The starting design was a 63-residue minibinder that sat with three of its β-strands against the target, protein Simiate-like isoform X1 from Limulus polyphemus.

Target sequence: MDKMRIVDFFPCVWERYYTPYFVVDQSISGDQCILFHSNGICVTTIAPSHPLFTKEKEIDSVDFQSRLNNQVSGRWKKGGQVMKPESPLCVIKCKDGTGFTIYSRVHGTLIEINKSLMDNPSLLVKKPWSDGYIAVILPPLHKSENQKKNLLSLESYQKLERVKRSSTT

Starting design: MKDYKEKKKRETKKGIIIYTPGYVDGRFFILIHLNGELHPYLNFPSKKDQKKTVKEIIELLNQ

The predicted pose of the binder on its target:
Amino acid sequence: MDKMRIVDFFPCVWERYYTPYFVVDQSISGDQCILFHSNGICVTTIAPSHPLFTKEKEIDSVDFQSRLNNQVSGRWKKGGQVMKPESPLCVIKCKDGTGFTIYSRVHGTLIEINKSLMDNPSLLVKKPWSDGYIAVILPPLHKSENQKKNLLSLESYQKLERVKRSSTT
Amino acid sequence: MKDYKEKKKRETKKGIIIYTPGYVDGRFFILIHLNGELHPYLNFPSKKDQKKTVKEIIELLNQ
Repeated sequence: MDKMRIVDFFPCVWERYYTPYFVVDQSISGDQCILFHSNGICVTTIAPSHPLFTKEKEIDSVDFQSRLNNQVSGRWKKGGQVMKPESPLCVIKCKDGTGFTIYSRVHGTLIEINKSLMDNPSLLVKKPWSDGYIAVILPPLHKSENQKKNLLSLESYQKLERVKRSSTT
Repeated sequence: MKDYKEKKKRETKKGIIIYTPGYVDGRFFILIHLNGELHPYLNFPSKKDQKKTVKEIIELLNQ
């Protein structure tokens, strides 16, 4: 069966299995993108309109603070930390002194933070849809679809004035 | 209290995978990192099915 080929099993994940949703944040925190996998798992990233891209800021560090202690497996640990949309995930500290707080933007359990950003923070802007993601969050089953109602679709996001000026075709 | 190393690493013909099996809110999951891509798998009916799926993925990657 041709569908068992490695290409069919591991396609480009972003475009084939994830649907992007967006949060516009006119504060210093900046716009975010939440990638919803078809199975309901969410991956947090920053949006193309985030000041890290539009202002070309150089990142000094990514500070996950208490999210470093998150554990979702193992005999001796509680389940993962519970996130609300306003729950902070990390602070991105830039070399010019600017800080951006990145929030969960969804309800769910924190499954993983991308600890590679602590060793190589530039991944966040160089490979935001692969090695540079921020966190993986598993929404409750009953909230997965309803949460999308509070987020901007790609179509709605692209219609925003500041996004239209960022050269999307 | 000891830290468990939840991520597991395997070399395959298609690359190095790093995978994390887990369980949260009554749902078994696997996070697979391969070639810079994140492939989450969810909704296994049991831990046995979760482990079987990991084995099948590794076998497929070695073909």

The binder's Val24, Phe29 and Leu31 gathered around target Ile111, while its Pro40 and Leu42 covered the area around target Asn39 and Ile41. Binder His33 formed hydrogen bonds with target Glu112 and Tyr133, and binder Arg27 lay against target Leu138 and Leu141 while bonding to the backbone of Pro139. The structures and effects described here are a model's predictions, plausible but untested by experiment.

The first design carried K5W/E37Y, and the modelled interface improved. Binder Lys5 had held no stable contact, whereas tryptophan lay against target Gly74 and made backbone hydrogen bonds with it and Ser73. At binder position 37, tyrosine exchanged glutamate's contact with target Val13 for Pro11 and Ser130. Two more hydrogen bonds appeared, from the backbones of binder Pro21 and Gly36 to target Ser73 and Asp131, respectively. Either ring may have helped by covering more surface, and both were kept.

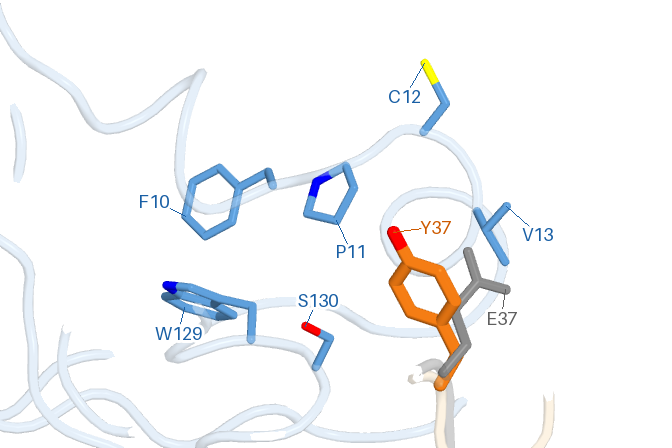
E37Y near target Pro11, Val13 and Ser130, with the old side chain in gray, the new one in orange and the target's residues in blue. Only one of the repeated predictions is pictured each time, with dashes for its possible hydrogen bonds; only those that persist from model to model count as bonds in the text.

Adding P21E/Y37L was predicted to impair binding. Binder Glu21 lacked proline's backbone bond to target Ser73, and Leu37 reached target Pro11 and Val13 but not Ser130. The binder also shifted, taking its Trp5 from target Gly74 toward Ile111. Either mutation could have been responsible, and neither was retained.

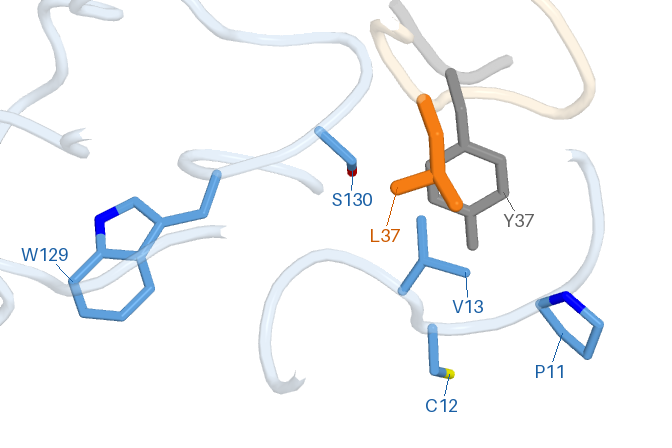
Y37L beside target Pro11, Val13 and Ser130.

With D25I/L42V, the modelled interface deteriorated. Isoleucine has no polar group to replace the hydrogen bond from binder Asp25 to target Thr109, and the shorter Val42 no longer reached target Leu138. Backbone bonds from binder Trp5, Pro21 and Gly36 also disappeared, so the cost may have been spread widely. The pair was dropped.

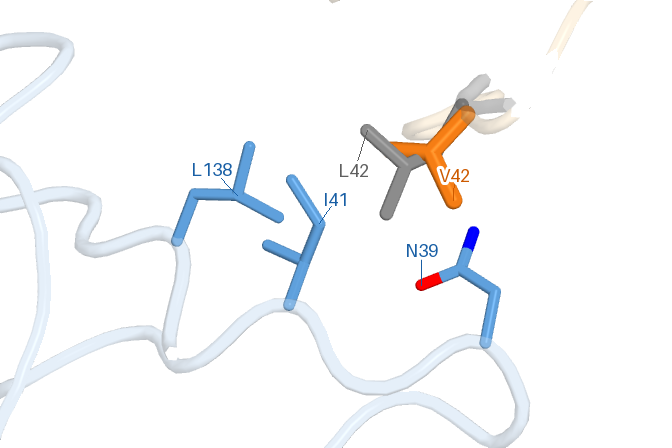
L42V with target Asn39, Ile41 and Leu138.

V24I/I30V/Y37A was predicted to be very harmful. Binder Ile24 met target Thr109, Ile111 and Leu138, where valine had met Val72 and Ile111, and position 30 had no lasting contact before or after. Binder Ala37 lost tyrosine's hold on target Pro11 and Ser130 and only grazed Trp14. The missing ring seemed the likeliest cause, although this design could not separate the three changes.

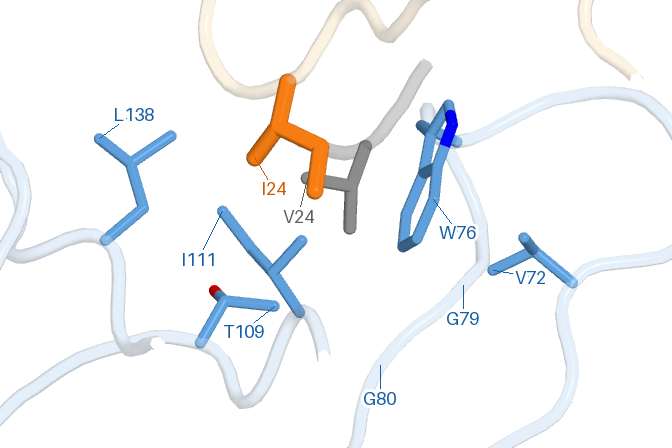
V24I among target Val72, Thr109, Ile111 and Leu138.

The next design, D25T/P40T, was predicted to impair binding. Binder Thr25 lost the hydrogen bond to target Thr109. Binder Thr40 added hydrogen bonds to target His37 and Asn39 but gave up proline's contact with Tyr18, and the pose moved. New hydrogen bonds need not be a net gain, since polar groups must shed water to form them. K5W/E37Y remained the best design so far.

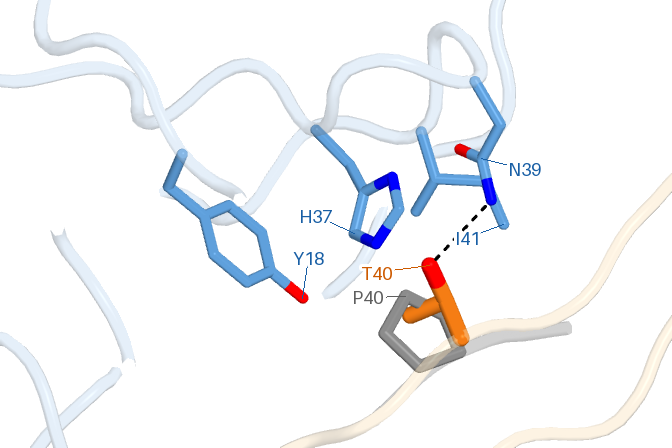
P40T facing target Tyr18, His37, Asn39 and Ile41.

R10K/L42V/N43D improved the modelled interface. Binder position 10 made no stable contact with either side chain, Val42 touched the same target residues as leucine had (Asn39, Ile41 and Leu138), and Asp43 merely brushed target Leu141. These local contacts did not explain the gain. It may have come from a shift in pose, which brought binder Leu34 against target Phe9 and let binder His39 bond to the backbone of target Asp8, though Trp5 lost its earlier contacts. All three mutations were carried forward.

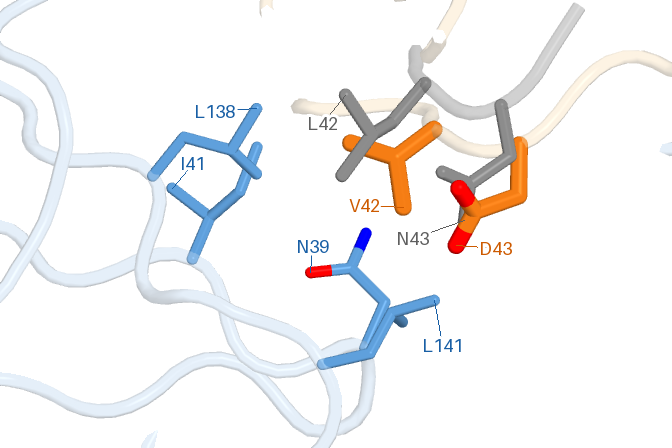
L42V and N43D near target Asn39, Ile41, Leu138 and Leu141.

On that background, V24I/K51Y was predicted to be helpful. Binder Val24 had by now been only skimming the target, and isoleucine, one carbon larger, settled against target Ile111, plausibly a better hydrophobic fit. Position 51, in the binder's helix, made no steady contact in either form. As the pose adjusted, binder Trp5 bonded to the backbone of target Ile111 and leaned on Glu112. This became the best design so far.

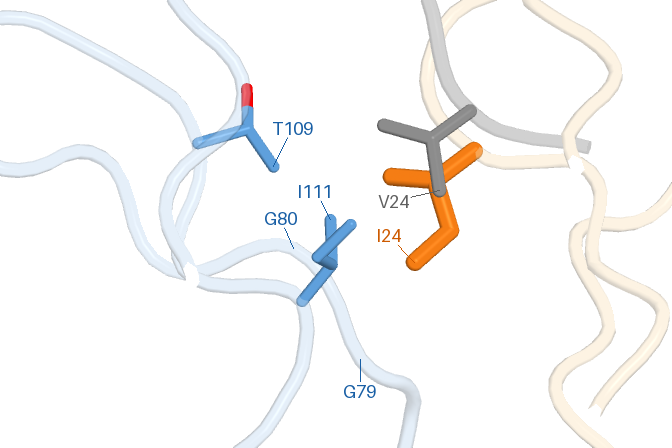
V24I next to target Gly79, Gly80, Thr109 and Ile111.

Y37A was then tried alone, and the modelled interface deteriorated sharply. The binder's tyrosine had spanned target Pro11, Trp14 and Ser130, while alanine reached only Trp14. The binder moved, and the backbone bond between its Gly36 and target Asp131 was lost. The large ring therefore seemed both to cover this patch and to steady the neighboring loop, and it stayed.

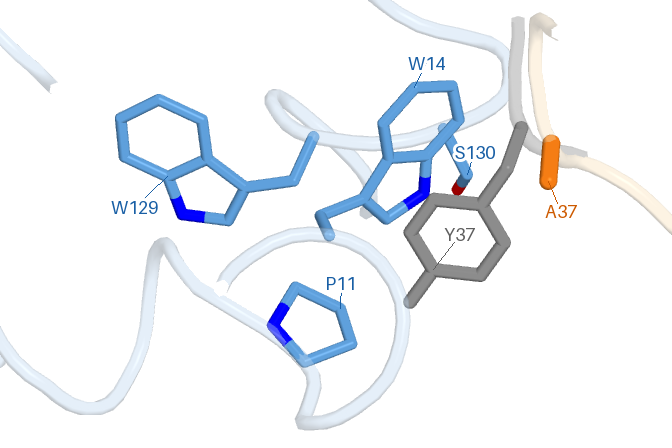
Y37A with target Pro11, Trp14, Trp129 and Ser130.

E6D was predicted to improve binding. Binder Glu6 had made no stable contact, and aspartate only brushed target Gly74. Nearby, however, binder Trp5 gained contacts with target Gly74 and Trp76, and binder Ile24 also reached Trp76. Shortening the side chain while keeping its charge may have let the loop seat its tryptophan better. The mutation joined the best design so far.

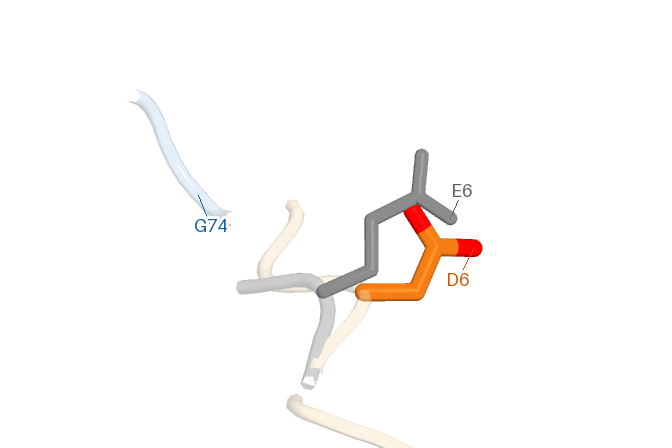
E6D beside target Gly74.

With H33K, binding was predicted to be impaired. Lysine still lay against target Tyr133 but lost histidine's hydrogen bonds to Glu112 and Tyr133. A positive charge near a glutamate can look attractive, yet this site apparently preferred the compact ring, whose nitrogens can donate and accept hydrogen bonds in fixed directions.

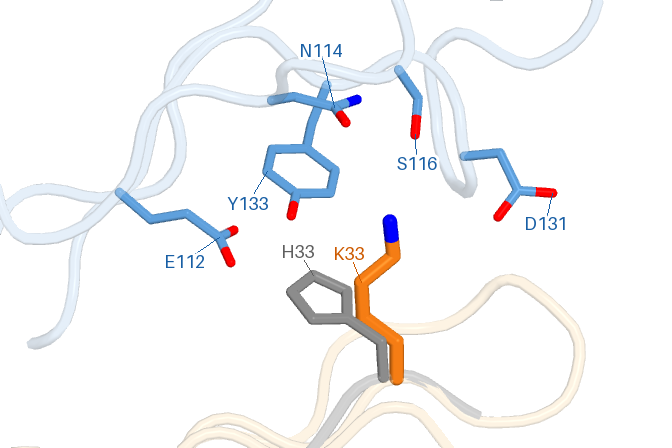
H33K among target Glu112, Asp131 and Tyr133.

F29I/G36P/Y37I made the modelled interface deteriorate greatly. Binder position 29 moved from target Ile111 to Leu138, and position 37 from target Ser130 to Val13 and Trp14. Proline, which has no amide hydrogen and far less freedom than glycine, lost the backbone bond from binder position 36 to target Asp131. Any of these changes could have driven the accompanying shift in pose, and all were discarded.

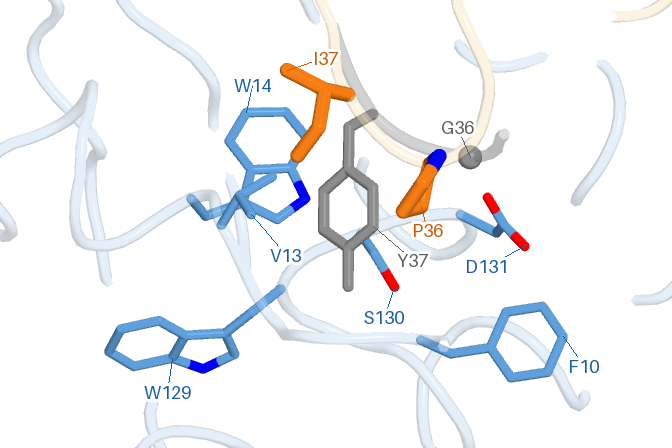
Y37I and G36P near target Val13, Trp14, Ser130 and Asp131.

The single mutation R27Q was predicted to be strongly harmful. Glutamine kept contact with target Leu141 but lost both Leu138 and the hydrogen bond to the Pro139 backbone. The binder shifted, and its Trp5 lost several contacts. Arginine probably suited this spot because its long stem could lie along the leucines while its tip reached a backbone carbonyl.

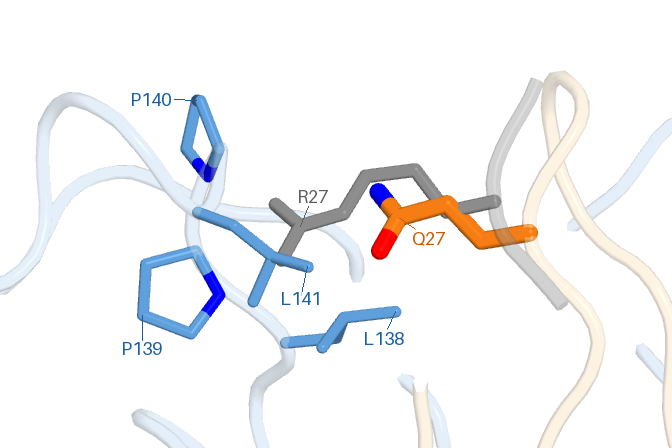
R27Q alongside target Leu138, Pro139, Pro140 and Leu141.

T20H/I24L/P40Q was predicted to impair binding severely. Beforehand, binder Thr20 had grazed target Glu112, Ile24 had rested on target Trp76 and Ile111, and Pro40 had fitted against target His37 and Ile41. The mutant could not be placed reliably on the target, so there were no new contacts to interpret and no way to assign blame.

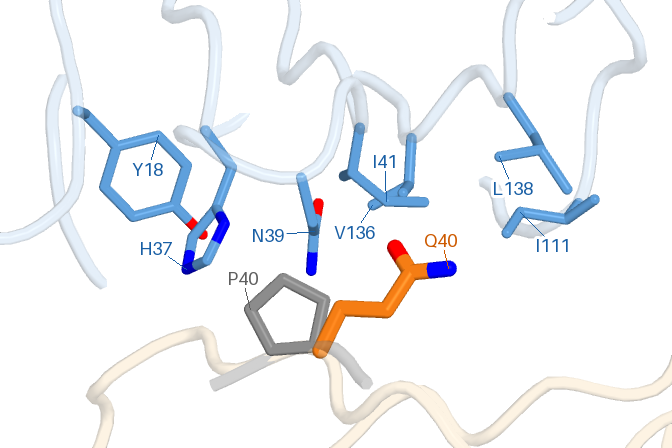
P40Q, with the variant laid onto the earlier design's pose, near target His37, Asn39 and Ile41.

R27Y caused a large deterioration in the modelled interface. Tyrosine preserved the contacts with target Leu138 and Leu141 but did not bond to the backbone of Pro139. Both replacements for binder Arg27 had now lost that bond, suggesting that covering the leucines was not enough and that arginine's charged, hydrogen-bonding tip mattered.

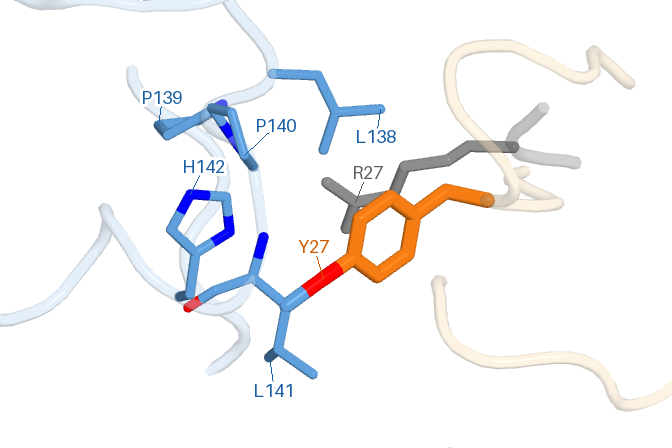
R27Y against target Leu138, Pro139 and Leu141.

The pair W5E/V42L was predicted to be very harmful. Binder Trp5 had nestled among target Gln71, Gly74, Arg75, Trp76 and Glu112 while bonding to the Ile111 backbone, whereas glutamate barely reached target Lys115. In the altered pose, binder Ile24 also came away from target Trp76 and Ile111. Binder Leu42 added a contact with target Leu138, so the loss of the broad indole ring was the more plausible cause.

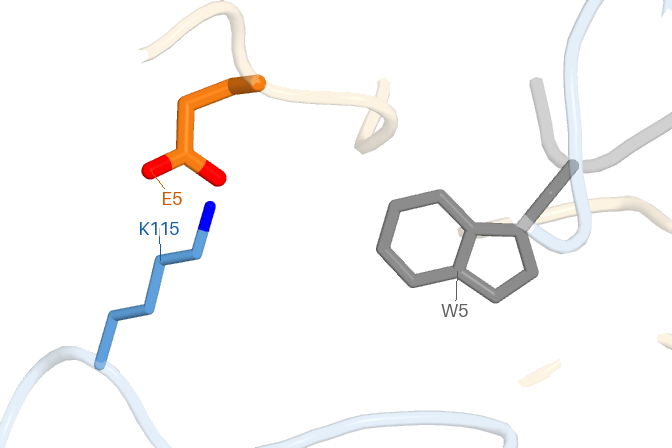
W5E, with the old binder laid onto the new pose, near target Lys115.

With P40V/D43E, predicted binding was greatly impaired. Binder Pro40 had contacted target His37 and Ile41 and made a backbone bond to Asn39, while Asp43 had scarcely met the target. No dependable pose emerged for the mutant. As with P40Q, this hinted that proline's rigid ring helped to position its strand, although neither replacement was tested alone.

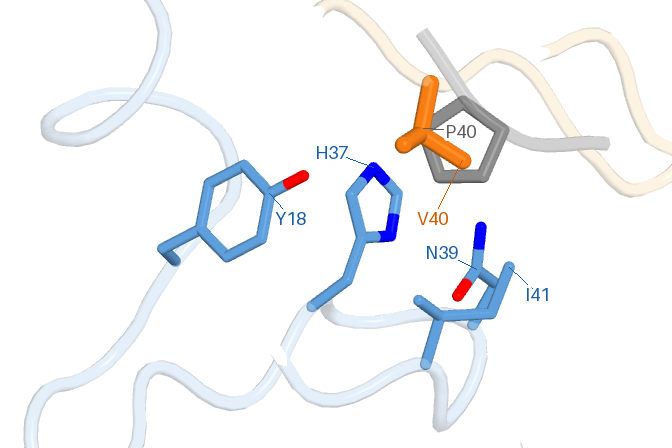
P40V with target Tyr18, His37, Asn39 and Ile41.

I24L by itself was predicted to be harmful. Leucine kept isoleucine's contacts with target Trp76 and Ile111 and added Gly79 and Gly80, so the contacts offered no clear explanation. One possibility was that isoleucine, which branches next to the backbone, better suited the binder's β-strand.

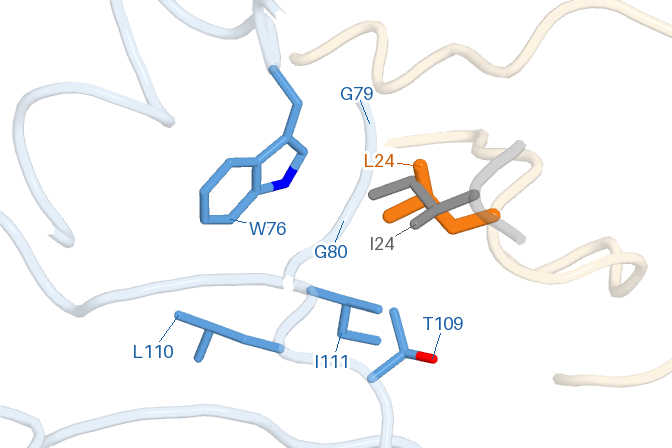
I24L among target Trp76, Gly79, Gly80 and Ile111.

Under H33R/V42L, the modelled interface deteriorated markedly. Binder Arg33 formed a salt bridge with target Asp131 and hydrogen bonds to Asn114, Ser116 and the Asp131 backbone, but abandoned histidine's partners, Glu112 and Tyr133. Binder Leu42 again reached target Leu138. The pose shifted, costing binder Trp5 and Ile24 contacts with the target loop spanning Gln71 to Trp76. The new polar links may have come at the expense of the wider fit, though a cost from V42L could not be excluded.

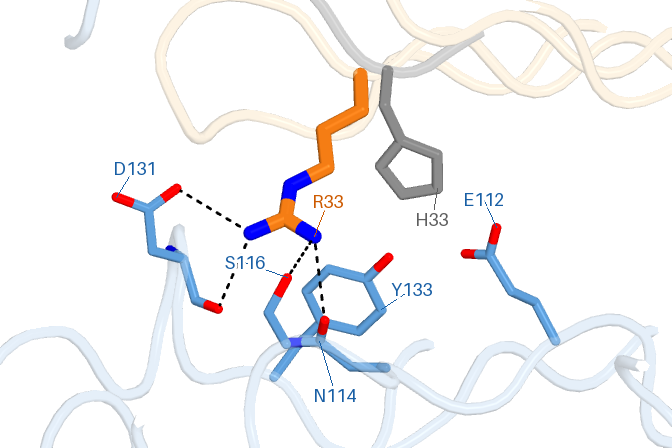
H33R near target Glu112, Asn114, Ser116, Asp131 and Tyr133.

The best design overall was the one reached with E6D, carrying K5W/E6D/R10K/V24I/E37Y/L42V/N43D/K51Y. Its interface was modelled with confidence and was greatly improved over that of the starting design.

Final design: MKDYWDKKKKETKKGIIIYTPGYIDGRFFILIHLNGYLHPYVDFPSKKDQYKTVKEIIELLNQ

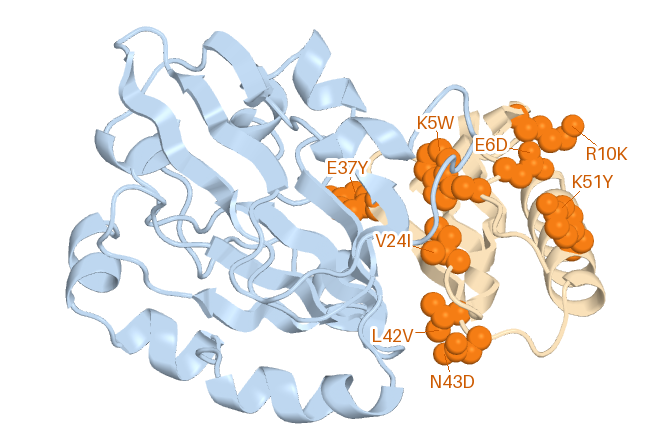
The whole final complex, with the target in pale blue, the binder in pale orange and the side chains that differ from the start as orange spheres.

For this target, the predictions favored a hydrophobic strand face bordered by precisely placed hydrogen bonds. Single mutations gave the clearest support to three binder residues: Tyr37 as a large ring near target Ser130, Arg27 to span target Leu138 and Leu141 and bond to the Pro139 backbone, and His33 to bond with target Glu112 and Tyr133. They also favored isoleucine over leucine at binder position 24, which covered target Ile111 together with the binder's Phe29 and Leu31, and aspartate over glutamate at position 6.

Combined mutations pointed, less firmly, to binder Trp5 against the target loop around Gly74 and Trp76, a flexible Gly36 to pair with the backbone of target Asp131, and a rigid Pro40 against target His37 and Ile41, with a small hydrophobic side chain nearby at 42. The predictions argued against stripping away the aromatic rings at 5 and 37, replacing Arg27 or Pro40, or exchanging His33 for a longer positive side chain, even where the replacement offered extra polar contacts.